# Mutating an antibody Fv against Trichinella major sperm protein

The target was major sperm protein from Trichinella: MEKNSEEIAVIPKGDIWLNWPCLGDQVTNMQIINTGNRPLAWQLSSNHEERYQFMPSRGSLLGNSSVKVCITVKAFSLEAENLELIDDEIIVQWVEDREQRAKFNPKLFDQAKAKWKSVRVRYNA

The starting Fv, with heavy and light chains each numbered sequentially: VH: EVQLVESGGGLVQPGGSLRLSCAASGFSSLILETHWVRQAPGKGLEWVASIDLNSGITSYADSVKGRFTISADTSKNTAYLQMNSLRAEDTAVYYCARVHAGGSGDSENAVYFKYWGQGTLVTVSS VL: DIQMTQSPSSLSASVGDRVTITCRASQSDIEDLAWYQQKPGKAPKLLIYSIDELKSGVPSRFSGSRSGTDFTLTISSLQPEDFATYYCQQSDDTPTFGQGTKVEIK

Structure prediction before any mutation:
């Protein structure tokens, strides 16, 4: 039985690590790779949109292509005992562009159930 | 702080209807799916329905298809379960749950119920 | 639907015991599994996702593993707060739960 069918790969494969305390903005990167042949529309979100900014935050990915995303983490504070309870995620959502268009079309996300992967964000103490 | 609060449960006769609500707070942006999961007294957990909050696409367990309708009003951060033609076997505590993708990198569209309400009891009895 | 057969349905154990709960999937292509703890009168609480990833704040005495279609939750040294019912859950297509395992004090 063939196991599928990772359409999107994310680098790093593991967690994204940042430094604690986050007293000023920190910058890191992730890479989103379309491992298949069909164009995809993709977008990023987080369960903490007040903290995480993405550049770019959405776009189109042709087959066998990739994009590097700059992640900016805004300064924030937590009580020290709550650091190990951080549950921050970055979500990559995507849909196929069955008409094989290369330009981002946001209506595709209203018309089909998107696929997704998540990346957990952790902070070094 | 993330919270889910169910309401609308109660006692209803067979063939009756109820509408459950699930009010969410503290969910600013990461909204993938809302689900209903029920638990009959003394029994295990049973998935009931889901809605994808972006596309509005819904899914239902076979035991409730045609009788239950899940919906959401994202402007109010509230999901609903309209339950019609209720039967004794629908008696349960109904939980709403929200998905966060969880995990890193390898699994697509994994559904993990990270957030749960406290449940609302529906009793279907004559 | 994918059936999840959970065993045992109940067990008795003492504080400090190693406890193992197994969930068997009816299909071999399951890629994800979660474990939940539920205490009487409370909602379930996610312990483990993605087979072996501990949710934040869950004690390290909990672990998950897989062998083929068998998925295992292990509590390495049972504590008083661990007496509860445990459920596995898969989400390929539609979510389905195992029937639960009640862990009771001996």
């Amino acid at each position: 039985m063939e196991k599928n069918s990772e359409e999107i790969a994310v680098i790093p494969k593991g967690d994204i690590w940042l430094n604690w305390p986050c007293l000023g903005d920190q910058v890191t990167n992730m890479q989103i790779i379309n491992t298949g042949n069909r164009p995809l529309a993709w977008q990023l979100s987080s369960n903490h949109e007040e903290r995480y900014q993405f550049m770019p935050s959405r776009g189109s990915l042709l087959g066998n292509s990739s994009v590097k995303v700059c992640i900016t983490v805004k300064a924030f504070s937590l009580e020290a005992e709550n650091l190990e309870l951080i549950d921050d995620e970055i979500i990559v959502q995507w849909v196929e562009d069955r008409e094989q268009r290369a330009k981002f079309n946001p209506k595709l996300f209203d018309q089909a159930k998107a696929k997704w992967k998540s990346v957990r964000v952790r902070y070094n103490a | 702080e993330v919270q889910l609060v169910e309401s609308g449960g109660g006692l209803v006769q067979p063939g009756g209807s109820l509408r459950l609500s699930c009010a969410a707070s503290g969910f600013s942006s990461l909204i993938l799916e809302t689900h209903w999961v029920r638990q009959a007294p003394g029994k295990g957990l049973e998935w009931v329905a889901s809605i994808d909050l972006n596309s509005g696409i819904t899914s239902y367990a076979d035991s409730v298809k045609g009788r239950f309708t899940i919906s959401a009003d994202t402007s109010k951060n509230t999901a609903y379960l309209q339950m019609n033609s209720l039967r004794a076997e629908d008696t349960a505590v109904y939980y709403c749950a929200r998905v966060h993708a969880g995990g890193s990198g390898d699994s697509e569209n994994a559904v993990y119920f990270k957030y749960w309400g406290q449940g609302t009891l529906v009793t279907v009895s004559s | 639907d994918i059936q999840m057969t959970q065993s045992p349905s109940s067990l008795s154990a003492s504080v400090g015991d190693r406890v193992t709960i197994t969930c068997r999937a009816s299909q071999s292509d399951i890629e994800d599994l979660a474990w939940y703890q539920q205490k009487p009168g409370k909602a379930p609480k996610l312990l483990i996702y993605s087979i072996d990833e501990l949710k934040s704040g869950v004690p390290s005495r909990f672990s998950g593993s897989r062998s083929g279609t068998d998925f295992t939750l292990t509590i390495s040294s049972l504590q008083p707060e661990d007496f509860a019912t445990y459920y596995c859950q898969q989400s390929d297509d539609t979510p389905t739960f195992g029937q639960g395992t009640k862990v009771e004090i001996k």

All structures and binding outcomes described here were computed, and none was measured.

## Heavy E to Y at 33 and S to G at 107

Changing heavy E to Y at position 33 and S to G at position 107 gave much weaker predicted binding than the starting design, which remained the reference. Heavy E33 had formed a salt bridge with target K113 and rested against target W116, while heavy S107 only grazed the surface. The mutant could not be placed reliably. Losing the charge pair was a plausible cause, but this mutant could not separate the mutations.

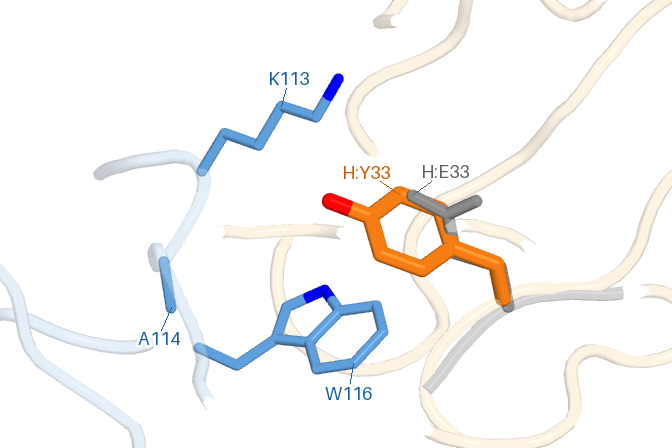
Heavy E to Y at position 33 near target K113 and W116, with the old side chain gray, the new one orange and target residues blue. Only one of the repeated predictions is pictured each time, with dashes for its possible hydrogen bonds; the text goes by what most predictions agree on, which may be fewer bonds.

## Heavy K to N at 114

With heavy K to N at position 114, predicted binding was essentially unchanged, and the reference stayed. The lysine's salt bridge and hydrogen bond to target D87 gave way to a faint contact, suggesting that this charge pair contributed little.

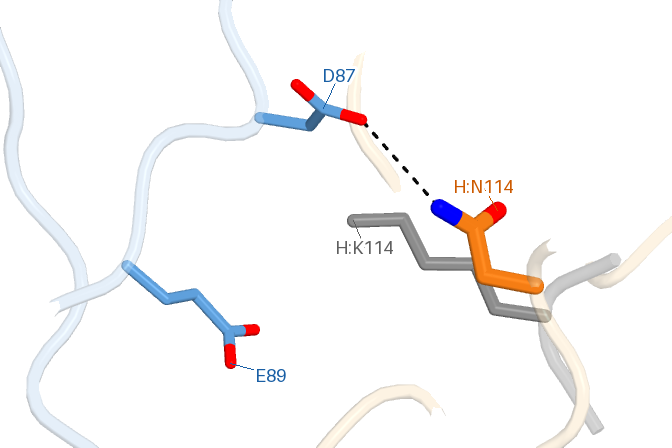
Heavy K to N at position 114 beside target D87 and E89.

## Heavy D to S at 52 and S to D at 104

The mutant combining heavy D to S at position 52 and S to D at position 104 was predicted to bind more tightly and became the reference. Both sites actually lost contact: heavy S52 eased away from target K113, and heavy D104 lacked the serine's hydrogen bond to target D15. The benefit may have been indirect, since heavy N54 gained hydrogen bonds to the backbone of target F109 and A112, and heavy G103 to that of target R120.

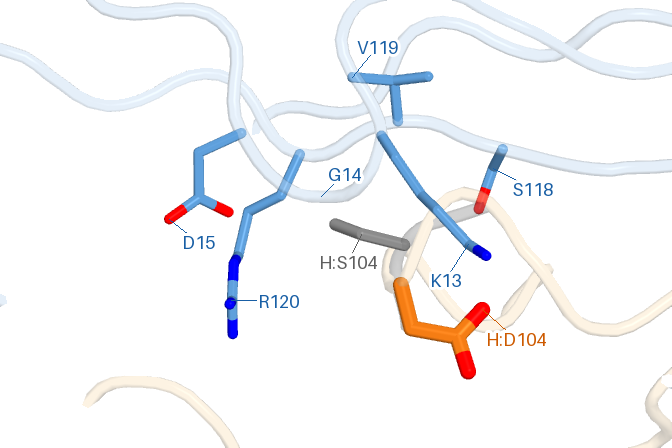
Heavy S to D at position 104 near target K13, G14, D15 and S118.

## Heavy L to D at 32

Predicted binding became far weaker with heavy L to D at position 32, which was discarded. The leucine had lain against target Q93 and W116, whereas the mutant had no dependable pose. Aspartate is costly to strip of water and probably made a poor partner for the tryptophan ring.

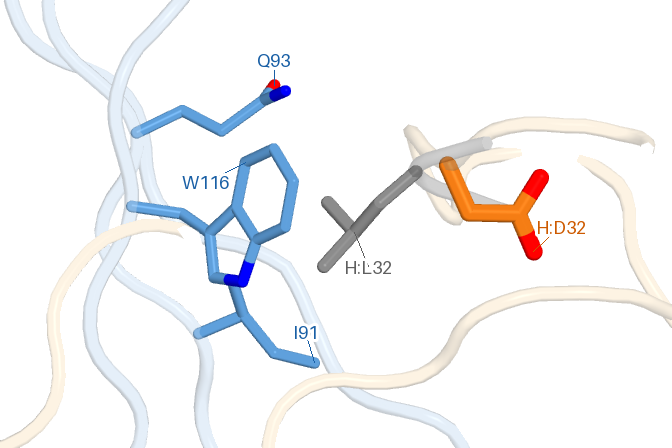
Heavy L to D at position 32 beside target I91, Q93 and W116.

## Heavy T to A at 58

Heavy T to A at position 58 tightened predicted binding and was carried forward. Neither residue touched the target consistently, so direct contacts did not explain the gain. Elsewhere, the heavy A101 backbone gained a hydrogen bond to target E89 and heavy N109 settled against target W116, while heavy S28 and H100 lost contacts.

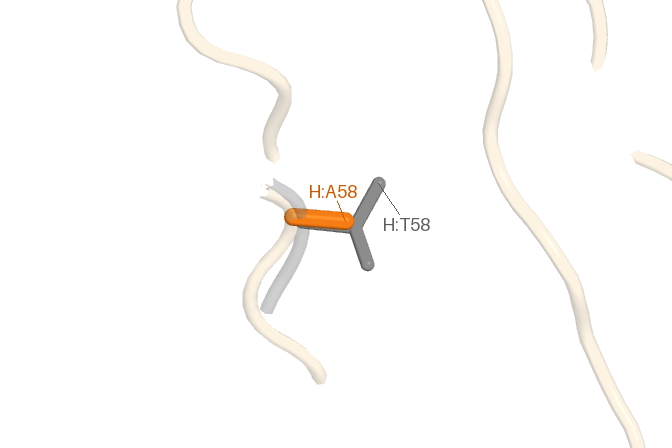
Heavy T to A at position 58, with no target residue close enough to draw.

## Heavy G to S at 102 and S to L at 107

Carrying heavy G to S at position 102 and S to L at position 107, the Fv was predicted to bind much more weakly, so the reference stood. The backbone hydrogen bond from heavy position 102 switched from target E89 to S118, and heavy G103 and A110 lost theirs to target R120 and W116. Heavy position 107 stayed peripheral. Together, the mutations may have distorted CDR-H3.

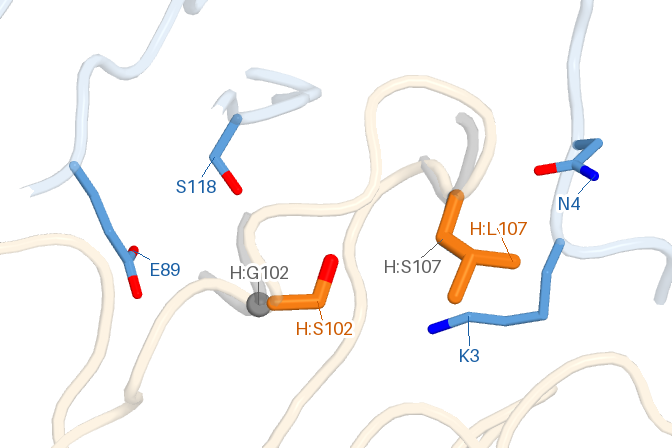
Heavy G to S at position 102 and S to L at position 107, with target K3, N4, E89 and S118.

## Heavy N to D at 54 and Y to D at 115

Heavy N to D at position 54 with Y to D at position 115 greatly weakened predicted binding, and neither was kept. Heavy N54 had hydrogen-bonded to the backbone of target F109 and A112, while heavy Y115 merely brushed target N47 and D87. No reliable complex emerged, perhaps because aspartate cannot donate hydrogen bonds as asparagine does.

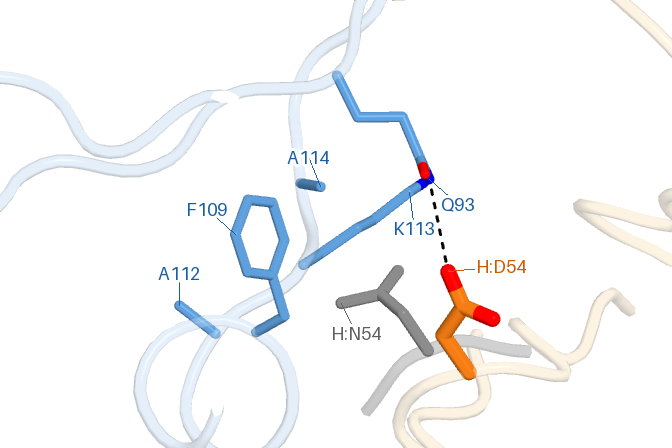
Heavy N to D at position 54 near target F109, A112 and K113.

## Heavy V to I at 99 and light D to N at 32

Pairing heavy V to I at position 99 with light D to N at position 32 produced a new reference, predicted to bind more tightly. The larger isoleucine pressed against target W116, which valine had scarcely reached, and heavy H100 regained contact with target E89. Light position 32 had no stable contact before or after. Better hydrophobic packing was a likely explanation, though neither mutation was tested alone.

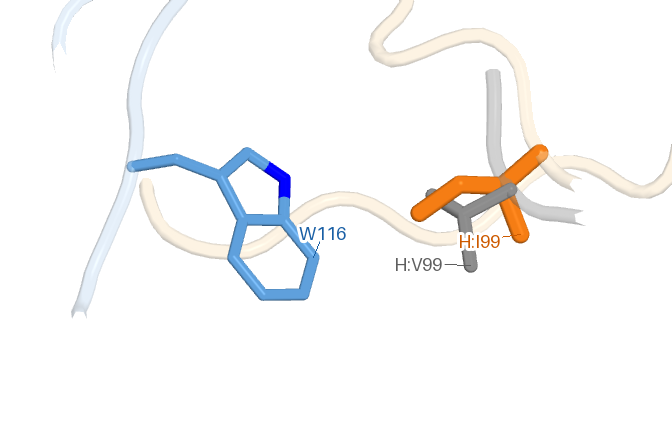
Heavy V to I at position 99 beside target W116.

## Heavy N to D at 54 and V to F at 111

A mutant with heavy N to D at position 54 and V to F at position 111 was predicted to bind far more weakly and was dropped. Its pose was uncertain. Heavy V111 had sat against target W116, where phenylalanine may have been too bulky, but losing the heavy N54 amide could also have been responsible.

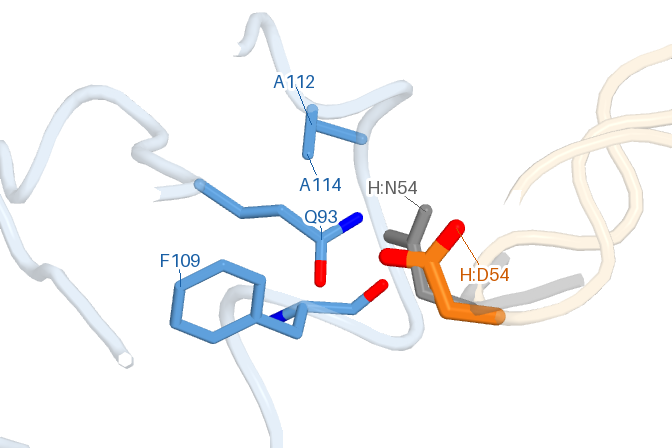
Heavy N to D at position 54, laid onto the earlier design's pose, near target Q93, F109 and A112.

## Heavy G to A at 105 and K to S at 114

Predicted binding hardly moved with heavy G to A at position 105 and K to S at position 114, leaving the reference in place. Heavy A105 kept the backbone hydrogen bond to target S118 but traded that to target K13 for packing. Heavy S114 lost the salt bridge to target D87, and light K55 took it up, possibly compensating.

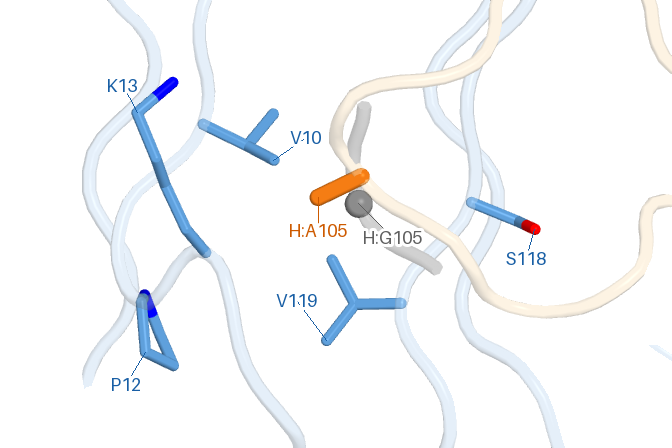
Heavy G to A at position 105 near target K13 and S118.

## Heavy E to Y at 33

On its own, heavy E to Y at position 33 made predicted binding much weaker and was rejected. Again the Fv could not be positioned reliably. The site beside target K113 and W116 apparently needed glutamate's negative charge, its slimmer shape, or both.

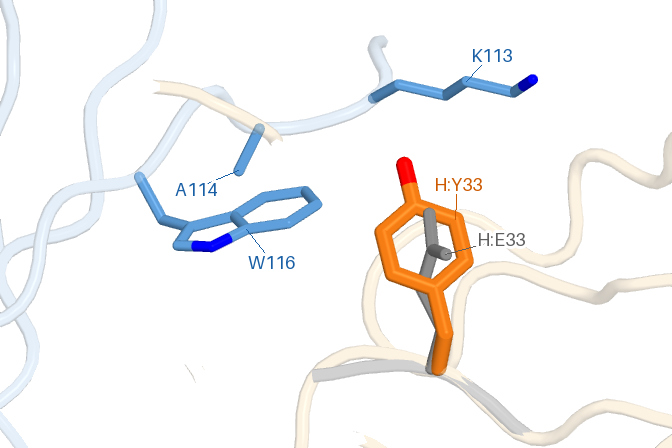
Heavy E to Y at position 33 beside target K113, A114 and W116.

## Heavy G to E at 105

With heavy G to E at position 105, the Fv was predicted to bind more weakly, and the reference held. Glutamate lay against target K13, but glycine's backbone hydrogen bonds to target K13 and S118 gave way to bonding with target K117. Heavy D106 also lost its salt bridge to target K13. The long side chain seemingly disturbed the loop, despite an opposite charge nearby.

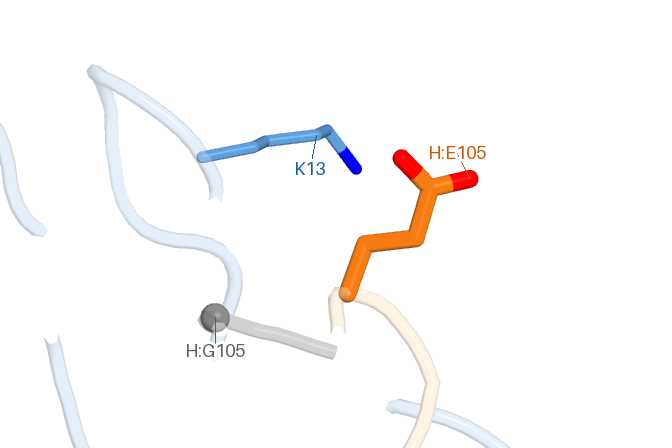
Heavy G to E at position 105 near target K13, with the old binder laid onto the new pose.

## Heavy L to M at 30 and D to E at 106

Heavy L to M at position 30 and D to E at position 106 left predicted binding about level and were not adopted. Heavy position 30 had no lasting contact either way. Heavy E106 lost aspartate's salt bridge to target K13 and backbone hydrogen bond to target K117, but escaped the like charge of target E6, so the effects may have cancelled.

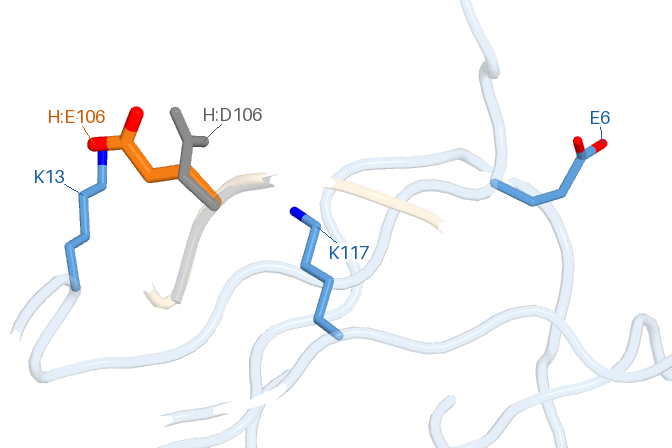
Heavy D to E at position 106 near target E6, K13 and K117.

## Heavy S to L at 29 and S to E at 55

Mutating heavy S to L at position 29 and S to E at position 55 sharply weakened predicted binding, so both serines stayed. Heavy S29 had skimmed target S46 and E49, and heavy S55 the region around target D110. The mutant lacked a trustworthy pose, leaving crowding or repulsion from target D110 as guesses.

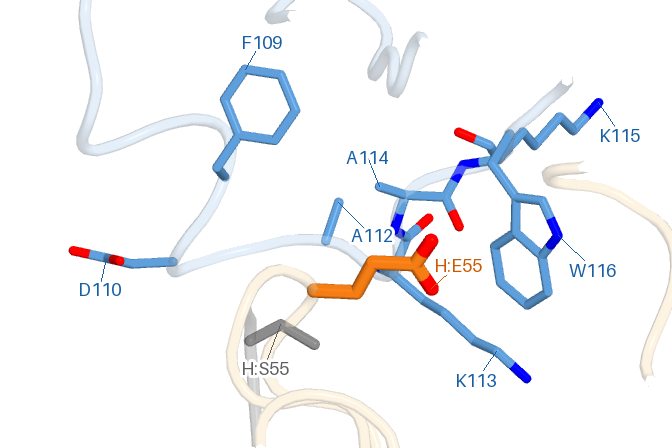
Heavy S to E at position 55, laid onto the earlier design's pose, near target F109, D110, A112 and K113.

## Heavy G to A at 103 and 105

The mutant with heavy G to A at positions 103 and 105 was predicted to bind much more weakly and was set aside. The glycines' backbone hydrogen bonds to target K13, S118 and R120 disappeared; heavy A103 instead leaned on target R120, and heavy A105 bonded to target K117. Because heavy A105 had been tolerated in another pairing, position 103 or the combination was the likelier cause.

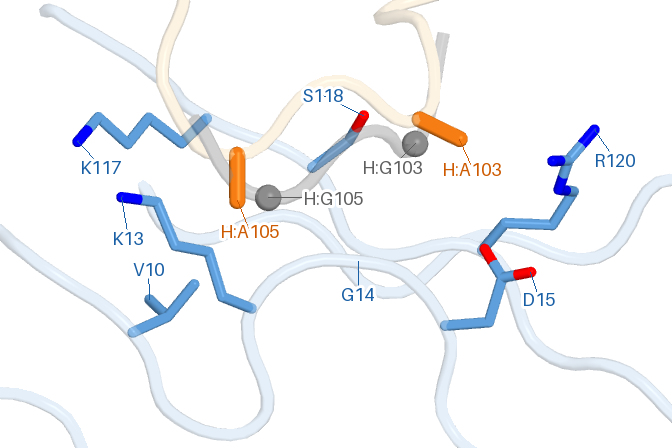
Heavy G to A at positions 103 and 105 near target K13, K117, S118 and R120.

## Heavy H to L at 100

After heavy H to L at position 100, the Fv was predicted to bind about as tightly as the reference, which was retained. Leucine preserved contact with target E89 without histidine's hydrogen bond. That bond was perhaps dispensable, or offset by a new salt bridge between light E53 and target R122.

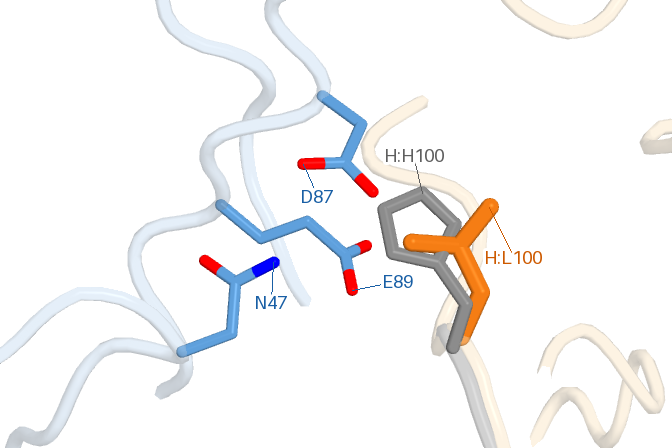
Heavy H to L at position 100 beside target N47, D87 and E89.

## Heavy L to Y at 30 and S to D at 52

Heavy L to Y at position 30, together with the reversion S to D at position 52, weakened predicted binding and was not kept. Tyrosine reached target S46, N47 and I91, and aspartate met target K113. However, heavy S28 lost hydrogen bonds to target N47 and E49, as did heavy D106 to target K117, which may have outweighed the added packing.

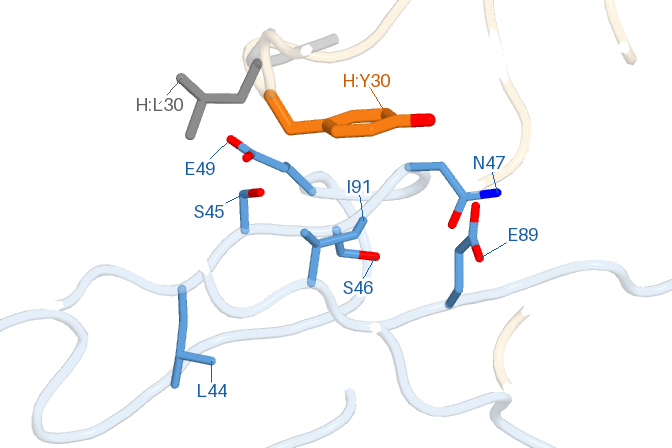
Heavy L to Y at position 30 near target S46, N47 and I91.

## The final design and what the predictions favored

The best design was the last reference: VH: EVQLVESGGGLVQPGGSLRLSCAASGFSSLILETHWVRQAPGKGLEWVASISLNSGIASYADSVKGRFTISADTSKNTAYLQMNSLRAEDTAVYYCARIHAGGDGDSENAVYFKYWGQGTLVTVSS VL: DIQMTQSPSSLSASVGDRVTITCRASQSDIENLAWYQQKPGKAPKLLIYSIDELKSGVPSRFSGSRSGTDFTLTISSLQPEDFATYYCQQSDDTPTFGQGTKVEIK

Predicted to bind far more tightly than the start, it carried heavy D to S at position 52, T to A at 58, V to I at 99 and S to D at 104, plus light D to N at 32.

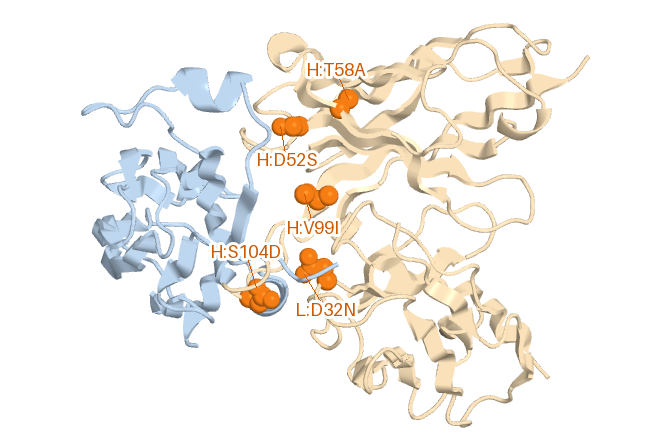
The final complex, with the target pale blue, the binder pale orange and side chains that differ from the start as orange spheres.

The predictions favored surrounding target W116 with aliphatic side chains at heavy L32, I99 and V111. Nearby, they favored acidic heavy E33 opposite target K113 and probably a hydrogen-bond donor at heavy N54, although that residue was only mutated in pairs.

CDR-H3 held the target strand from W116 to R120 largely through its backbone, which appeared to suit glycines at heavy positions 102, 103 and 105, with alanine tolerated at 105 in one pairing. Light Y49 and E53 added polar contacts to target R120 but were never varied. Heavy positions 100 and 114 accepted the substitutions tried.

The predictions argued most clearly against aspartate at heavy position 32, tyrosine at 33 and, less severely, glutamate at 105. Paired mutations also suggested avoiding added bulk at heavy positions 29, 102, 103 and 111, and negative charge at 54 and 55.